# Reworking a minibinder against a SnoaL-like domain protein

The target was a SnoaL-like domain protein from Ceratobasidium sp. AG-Ba: MPLASLEQNRTVWSLSPEELGLSPGELDVEQKWIQRFNDVADELNWSKWQEYWADDAFLVFGHKVRIEGREALTRHFDTYLKLFKSSRHELTRHSFDLTQGLIYQTAKVTSIINGDPTAKPIATPIITIIHKRVGESKLRGLEMYGDLSEVEDAIKQVMMSPS

The starting design was a 72-residue minibinder: SKEQKELVRILSYINGMVIEKLAAEPGMEALAARLKRESDAVRDSTELTDAQKIEALKQILRETVAAHEAAQ

Folding the sequences together gives this model.
Amino acid sequence: MPLASLEQNRTVWSLSPEELGLSPGELDVEQKWIQRFNDVADELNWSKWQEYWADDAFLVFGHKVRIEGREALTRHFDTYLKLFKSSRHELTRHSFDLTQGLIYQTAKVTSIINGDPTAKPIATPIITIIHKRVGESKLRGLEMYGDLSEVEDAIKQVMMSPS
Amino acid sequence: SKEQKELVRILSYINGMVIEKLAAEPGMEALAARLKRESDAVRDSTELTDAQKIEALKQILRETVAAHEAAQ
Repeated sequence: MPLASLEQNRTVWSLSPEELGLSPGELDVEQKWIQRFNDVADELNWSKWQEYWADDAFLVFGHKVRIEGREALTRHFDTYLKLFKSSRHELTRHSFDLTQGLIYQTAKVTSIINGDPTAKPIATPIITIIHKRVGESKLRGLEMYGDLSEVEDAIKQVMMSPS
Repeated sequence: SKEQKELVRILSYINGMVIEKLAAEPGMEALAARLKRESDAVRDSTELTDAQKIEALKQILRETVAAHEAAQ
């Protein structure tokens, strides 16, 4: 997909690249990283997606779950990703807090639950805080926030169904 | 079978998530703790077949969901 089509959907930076000390090349690299990170997430394959995560990275699902380190993340994602038949992130905005090393990302995530006989697509608005500094190849943490009730309800219905 | 063992893992994972959500409701801590013990006992049983584990874990899930809905 051409990079130009993504630029039309981006939000305004909190500071200009010049005020943040970013070169255009640095900005381009970070924006490509964000796109690839989300594209690989949609492959539902932890062995590939984990390449974007530091060995000691953490995951926070809002206030309920904090998972730290490669071993725990692997146990989580090896199970969690199997709950979905498909996933697609449509990125809508991102912005940088370079002082704190954070990327704020918004997306509409459309998923289909594995085992749902209706194959109903569920679209969920999600905000993600990515803990990663400019120039790093791997994130050190991810915080995910959104109303997952529709996704959770669909999963529960599939799992409660008689065998 | 390999597929049944995987489903046992997935159901145990889902039970853990929903039981934790139930435990956060006022007055539900004791019930959630009991359901957690039952779910773990099914997962870890050496007496049950994989098929029996699957059905037992599904029943625990149904009970947990019903209790959470009643607490809303």

Every structure and binding outcome here was predicted by computer, and none was measured.

The binder rested on two of its helices. Helix 1 bridged the target helix running through His76, Tyr80 and Lys82 and the one carrying Glu152, Ile155 and Met159. Helix 3 lay against the target's Met159, Met160 and the short tail ending at Ser163. Each round was compared with the reference, the best design up to that point, which was initially the starting design.

## The two contact helices

Round 1 changed Ile10 to Phe, Leu11 to Trp and Val18 to Trp, and the prediction was that binding fell sharply. In the reference, the first two touched the target's Met159, and Val18 met its Lys156. The variant could not be placed reliably, perhaps because the rings crowded helix 1 off the surface.

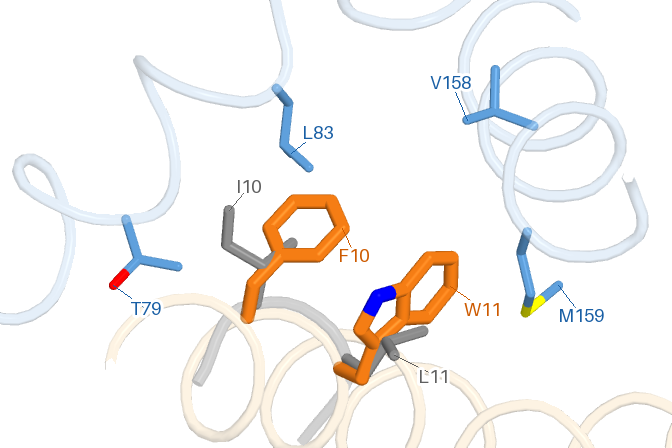
Ile10 to Phe and Leu11 to Trp near target Leu83 and Met159, with old side chains gray, new ones orange and target residues blue. Here and below, any dashes link polar atoms that lie close in one sampled model; the discussion ignores those that don't recur across predictions.

Round 2 examined Arg62 to Met, which diminished predicted binding. On helix 3, the arginine had leaned on the target's Met160 and hydrogen-bonded to its backbone. A methionine side chain cannot donate that bond, which may explain why the variant's position was uncertain.

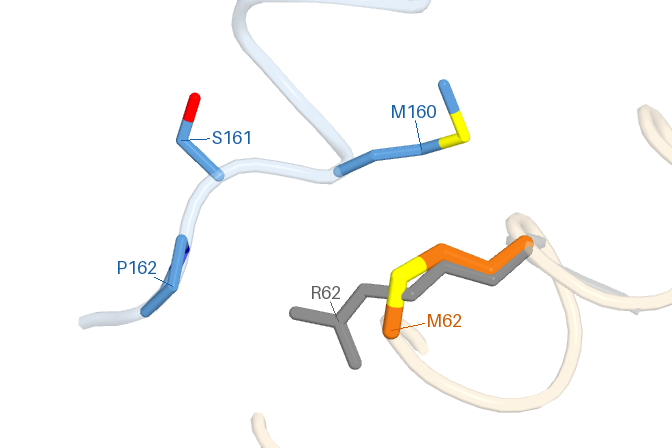
Arg62 to Met, overlaid on the reference pose, beside target Met160, Ser161 and Pro162.

With Glu20 to Asp in round 3, the complex was expected to be about as stable as before. This helix 1 glutamate had only grazed the target's Lys64, and the shorter aspartate made no lasting contact, so there was apparently little to lose. The reference stayed.

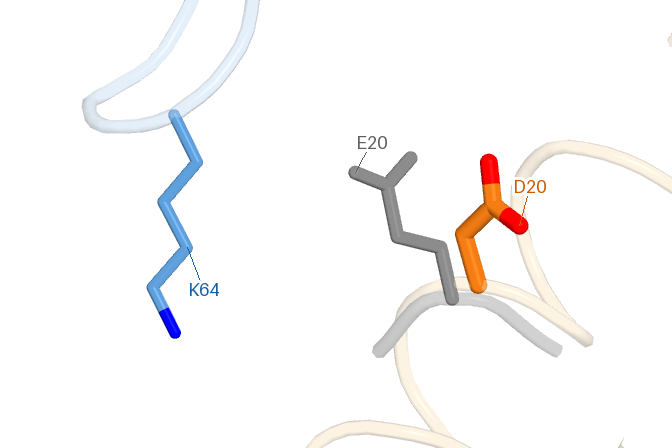
Glu20 to Asp near target Lys64.

## The middle of helix 1 and its neighbors

Given Tyr13 to Phe and Ile14 to Phe in round 4, the binder's modelled hold tightened greatly. Phe13 gave up the tyrosine's hydrogen bond to the target's His76, but still lay against His76, Thr79 and Tyr80 and now reached Leu83. Phe14 kept the isoleucine's contact with target Ile155 and traded Leu83 for Lys156 and Met159.

The binder's Met17 also settled against target Tyr80, and its Val65 replaced Val18 against target Lys156. The rings probably covered this largely nonpolar surface more fully, though their separate shares were unknown. This became the reference.

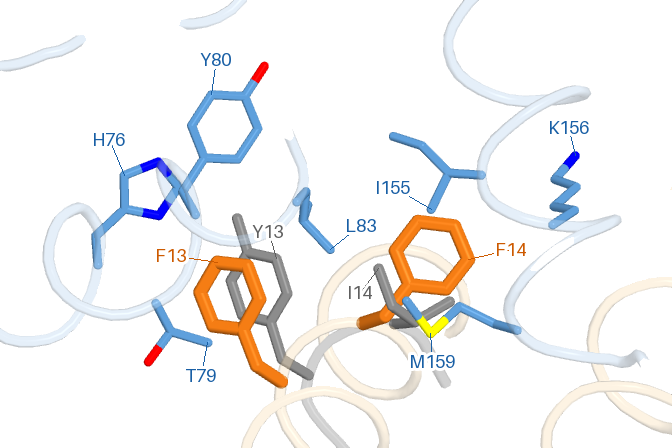
Tyr13 to Phe and Ile14 to Phe among target His76, Tyr80, Leu83, Ile155 and Met159.

Round 5 combined Phe14 to Ala with Leu61 to Asn, and computed binding went far down. Alanine removed the ring from the target's Ile155, Lys156 and Met159, while asparagine put a polar group where helix 3 had covered Met159 and Met160. Either could explain the lack of a dependable fit.

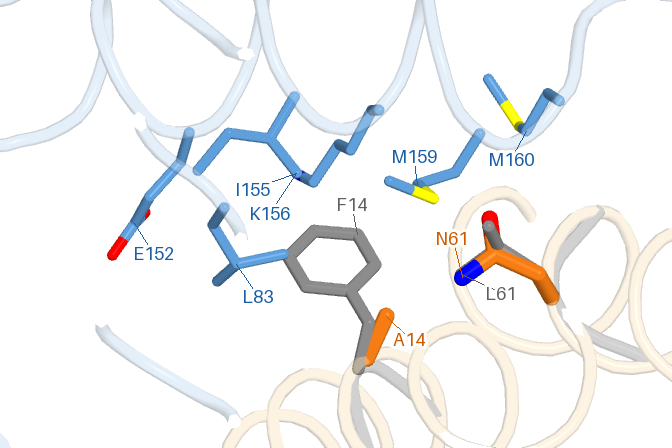
Phe14 to Ala and Leu61 to Asn, overlaid on the reference pose, near target Ile155, Met159 and Met160.

Round 6 tested Glu6 to Val with Phe14 to Leu, and predicted binding was greatly diminished. Valine could not keep Glu6's salt bridge to the target's Lys82, and leucine offered its Ile155 and Met159 less surface than the ring had. No clear binding arrangement emerged, and the two effects could not be separated.

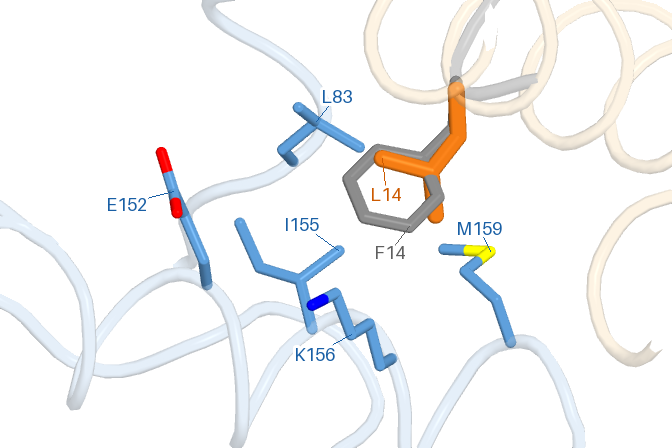
Phe14 to Leu, overlaid on the reference pose, near target Ile155, Lys156 and Met159.

## The flanks of the interface

Once the binder acquired Ala24 to Asp in round 7, the complex was predicted to be more stable. The alanine, late in helix 1, had made no regular contact. Aspartate formed a salt bridge with the target's Lys64, a plausible source of the gain, and the binder's Val18 returned to target Lys156. This variant took over as the reference.

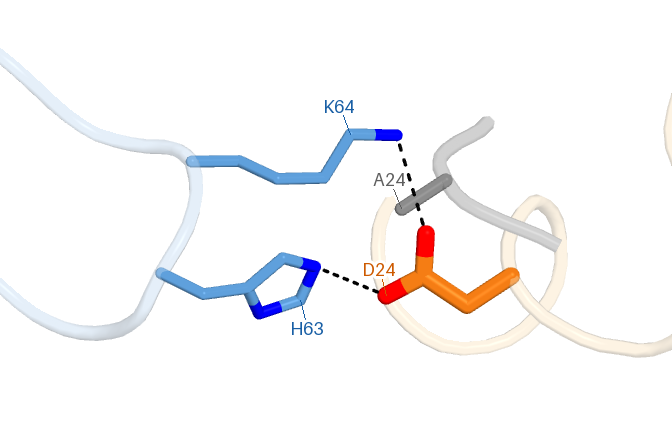
Ala24 to Asp near target His63 and Lys64.

With Arg62 to Ile and Val65 to Lys on helix 3 in round 8, the computed grip loosened markedly. Isoleucine could not reproduce the arginine's bond to the backbone of target Met160. The binder's Val65 had touched that methionine and target Lys156, so a lysine there may have met repulsion. The variant's placement was unresolved.

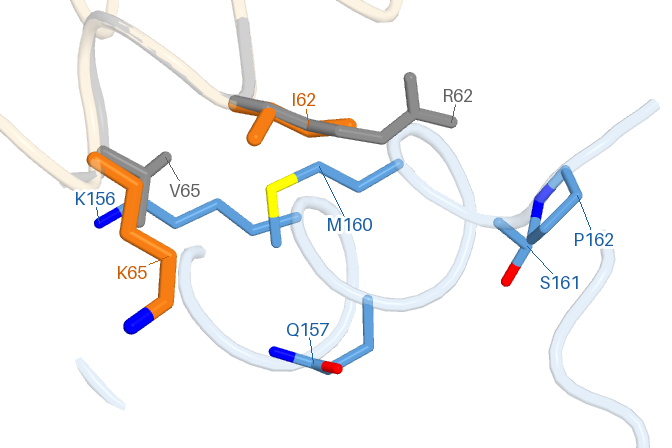
Arg62 to Ile and Val65 to Lys, overlaid on the reference pose, near target Lys156 and Met160.

For Arg9 to Phe in round 9, the forecast was that binding stayed roughly flat. The swap removed a positive charge close to the target's Lys82, but the ring only brushed its Thr79. The binder's Ile10 gained contact with target Lys82, while Val18 left target Lys156 and Lys58 lost its hydrogen bond to target Ser163. These changes may have cancelled, and the reference stood.

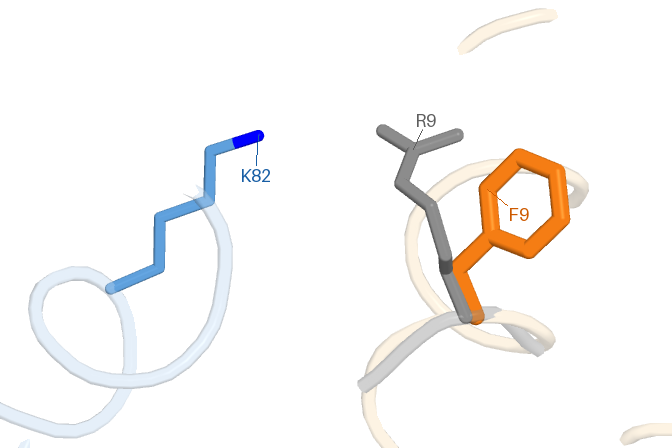
Arg9 to Phe beside target Lys82.

## Along helix 1 and across to helix 3

Round 10 examined Leu11 to Phe, Phe13 to Leu and Glu20 to Asn, which together cut predicted binding severely. Leu11 had touched the target's Met159, and Phe13 had covered its His76, Thr79 and Tyr80. With no trustworthy structure, crowding at position 11 or lost coverage at 13 seemed likelier causes than changing the peripheral Glu20.

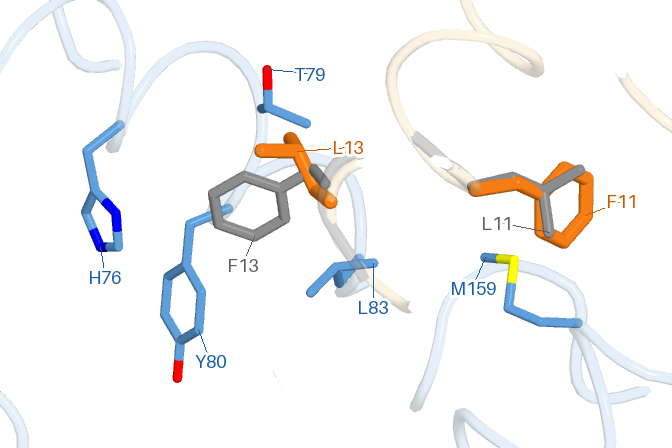
Leu11 to Phe and Phe13 to Leu, overlaid on the reference pose, near target His76, Tyr80 and Met159.

With Arg9 to Ile, Gln52 to Glu and Glu69 to Asp in round 11, the modelled complex grew more stable. Isoleucine removed the like charge beside the target's Lys82 and skimmed its Thr79. The two helix 3 positions had no persistent contact before or after.

The binder also lost Asp24's salt bridge to target Lys64, Val18's contact with Lys156 and Lys58's bond to Ser163. The contacts thus did not explain the gain, especially as removing Arg9 had not sufficed in round 9. All three substitutions entered the reference.

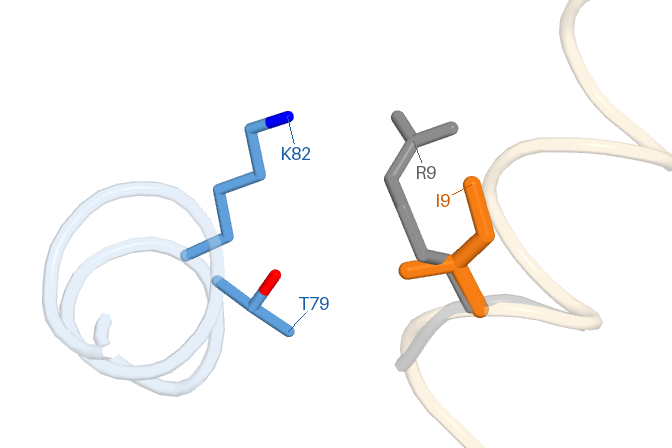
Arg9 to Ile beside target Thr79 and Lys82.

Given Ile9 to His, Ile10 to Val and Leu61 to Gln in round 12, the predicted hold became much looser. Ile9 had been marginal, but Ile10 had touched the target's Lys82 and Met159, and Leu61 both of its methionines at 159 and 160. Shrinking one and making the other polar probably eroded that packing, though no convincing complex was obtained.

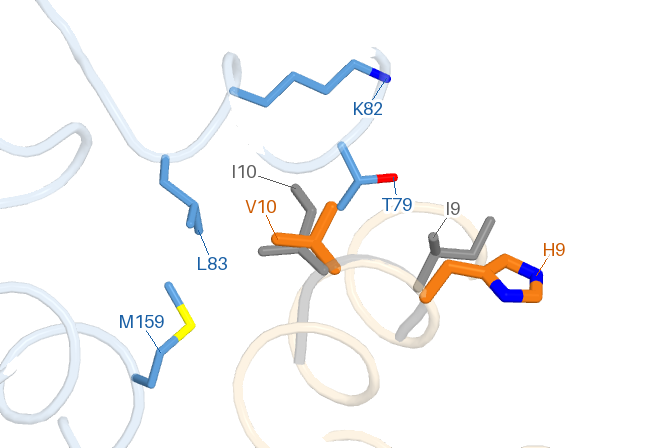
Ile9 to His and Ile10 to Val, overlaid on the reference pose, near target Thr79, Lys82 and Met159.

Round 13 made Phe14 to Gly alone, and computed binding dropped steeply. Where the ring had spanned the target's Ile155, Lys156 and Met159, glycine scarcely reached Met159. The binder shifted, bringing Ile9 onto target Thr79 and Met159, and Met17 onto Glu152, while Glu6 left target Lys82 and Leu11 left Met159. The ring had apparently anchored the helix, which glycine may also have made floppier.

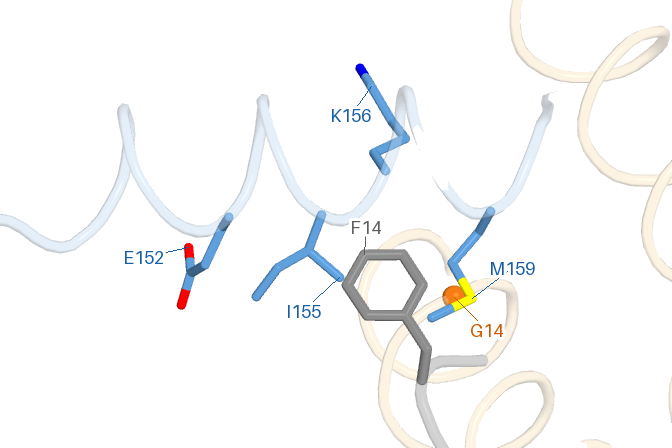
Phe14 to Gly near target Ile155, Lys156 and Met159.

## The target's tail and the helix around Tyr80

Round 14 looked at Glu55 to Gln, which reduced predicted binding. The helix 3 glutamate had hydrogen-bonded to the target's Ser163, whereas glutamine only glanced against its Pro162. Since the two are similar in size, the charged carboxylate was probably the better bonding partner.

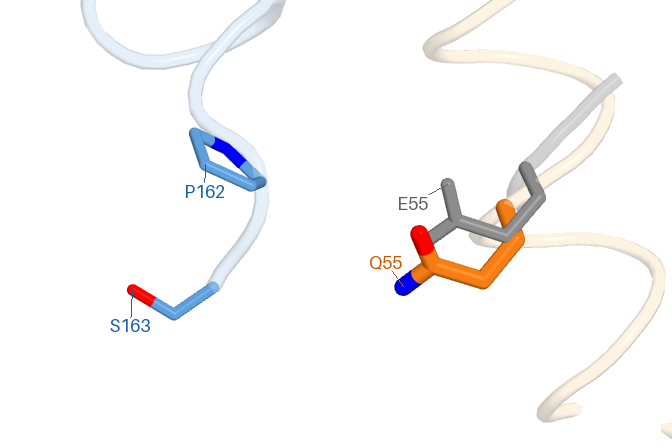
Glu55 to Gln near target Pro162 and Ser163.

When the binder took Phe13 to Pro in round 15, the complex was expected to be far less stable. Proline removed the ring from the target's His76, Thr79, Tyr80 and Leu83. Lacking a backbone amide hydrogen, it may also have bent helix 1. The variant found no definite seat on the target.

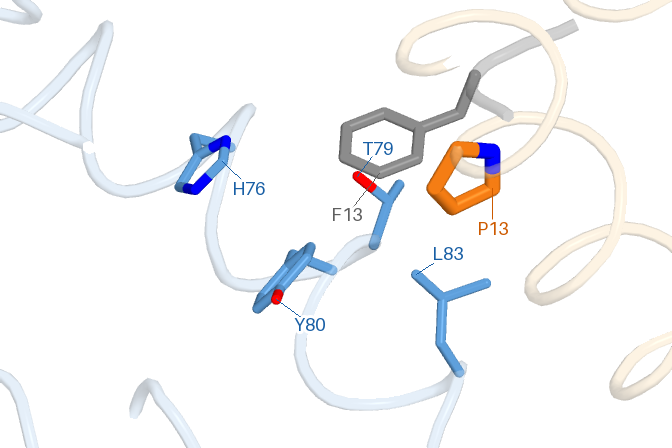
Phe13 to Pro near target His76, Thr79, Tyr80 and Leu83.

With Lys58 to Trp in round 16, the modelled grip slackened drastically. The lysine had reached from helix 3 to hydrogen-bond with the backbone of the target's Met159 and Ser161. A bulky, rigid indole was probably unable to do the same, and the binder's orientation was left in doubt.

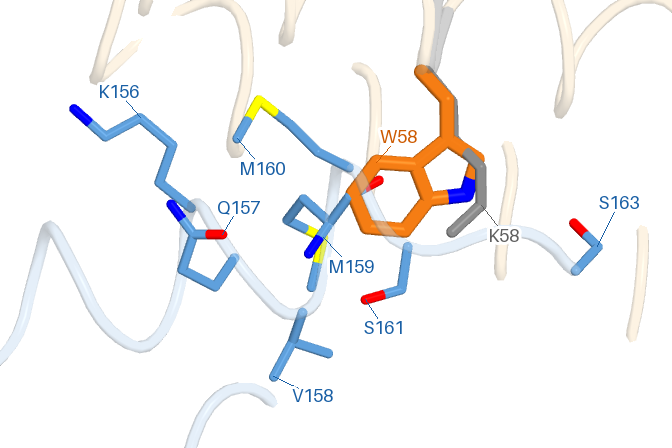
Lys58 to Trp, overlaid on the reference pose, near target Met159, Ser161 and Ser163.

For Glu6 to Asp in round 17, the prediction was that binding declined heavily. Glutamate, early in helix 1, had both lain along the target's Lys82 and formed a salt bridge with it. Aspartate kept the charge but was one carbon shorter, suggesting that reach mattered, although no firm structure was available to confirm it.

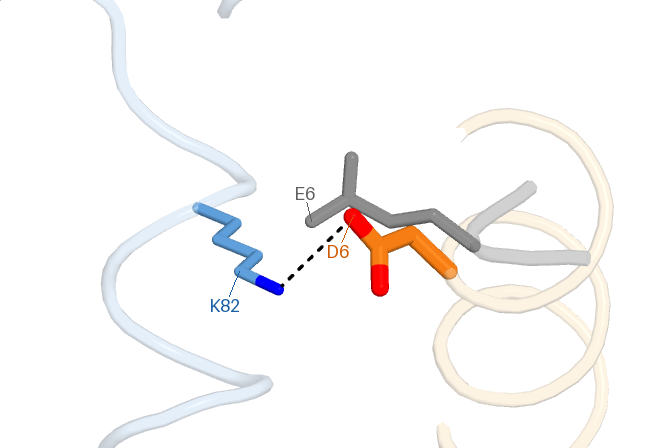
Glu6 to Asp beside target Lys82.

## The resulting interface

The best design came from round 11: SKEQKELVIILSFFNGMVIEKLADEPGMEALAARLKRESDAVRDSTELTDAEKIEALKQILRETVAAHDAAQ

It carried Arg9 to Ile, Tyr13 to Phe, Ile14 to Phe, Ala24 to Asp, Gln52 to Glu and Glu69 to Asp. Its interface was modelled with confidence, and it was predicted to bind far better than the starting design.

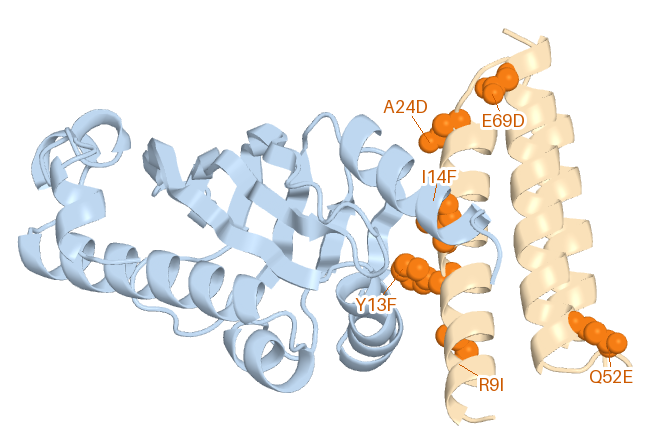
The final complex, with the target pale blue, the binder pale orange and side chains that differ from the start as orange spheres.

The predictions favored a nonpolar center, with binder Phe13 against the target's Tyr80 helix and Phe14 against its Ile155, Lys156 and Met159. Aliphatic side chains at binder positions 10, 11, 61 and 65 surrounded target Met159 and Met160, although these were only changed in combinations.

Around that center, they favored long, charged binder side chains: Glu6 for target Lys82, Glu55 for Ser163, and Lys58 and Arg62 for the backbone near the tail. The binder's Lys21 paired with target Glu152 but was never varied. Aspartate at 24 helped, though its salt bridge did not persist.

The predictions argued against shrinking either phenylalanine, putting proline or glycine in their place, shortening Glu6, or giving up the hydrogen bonds to the tail. Less conclusively, they also disfavored extra bulk or polarity in the aliphatic side chains around the target's methionines.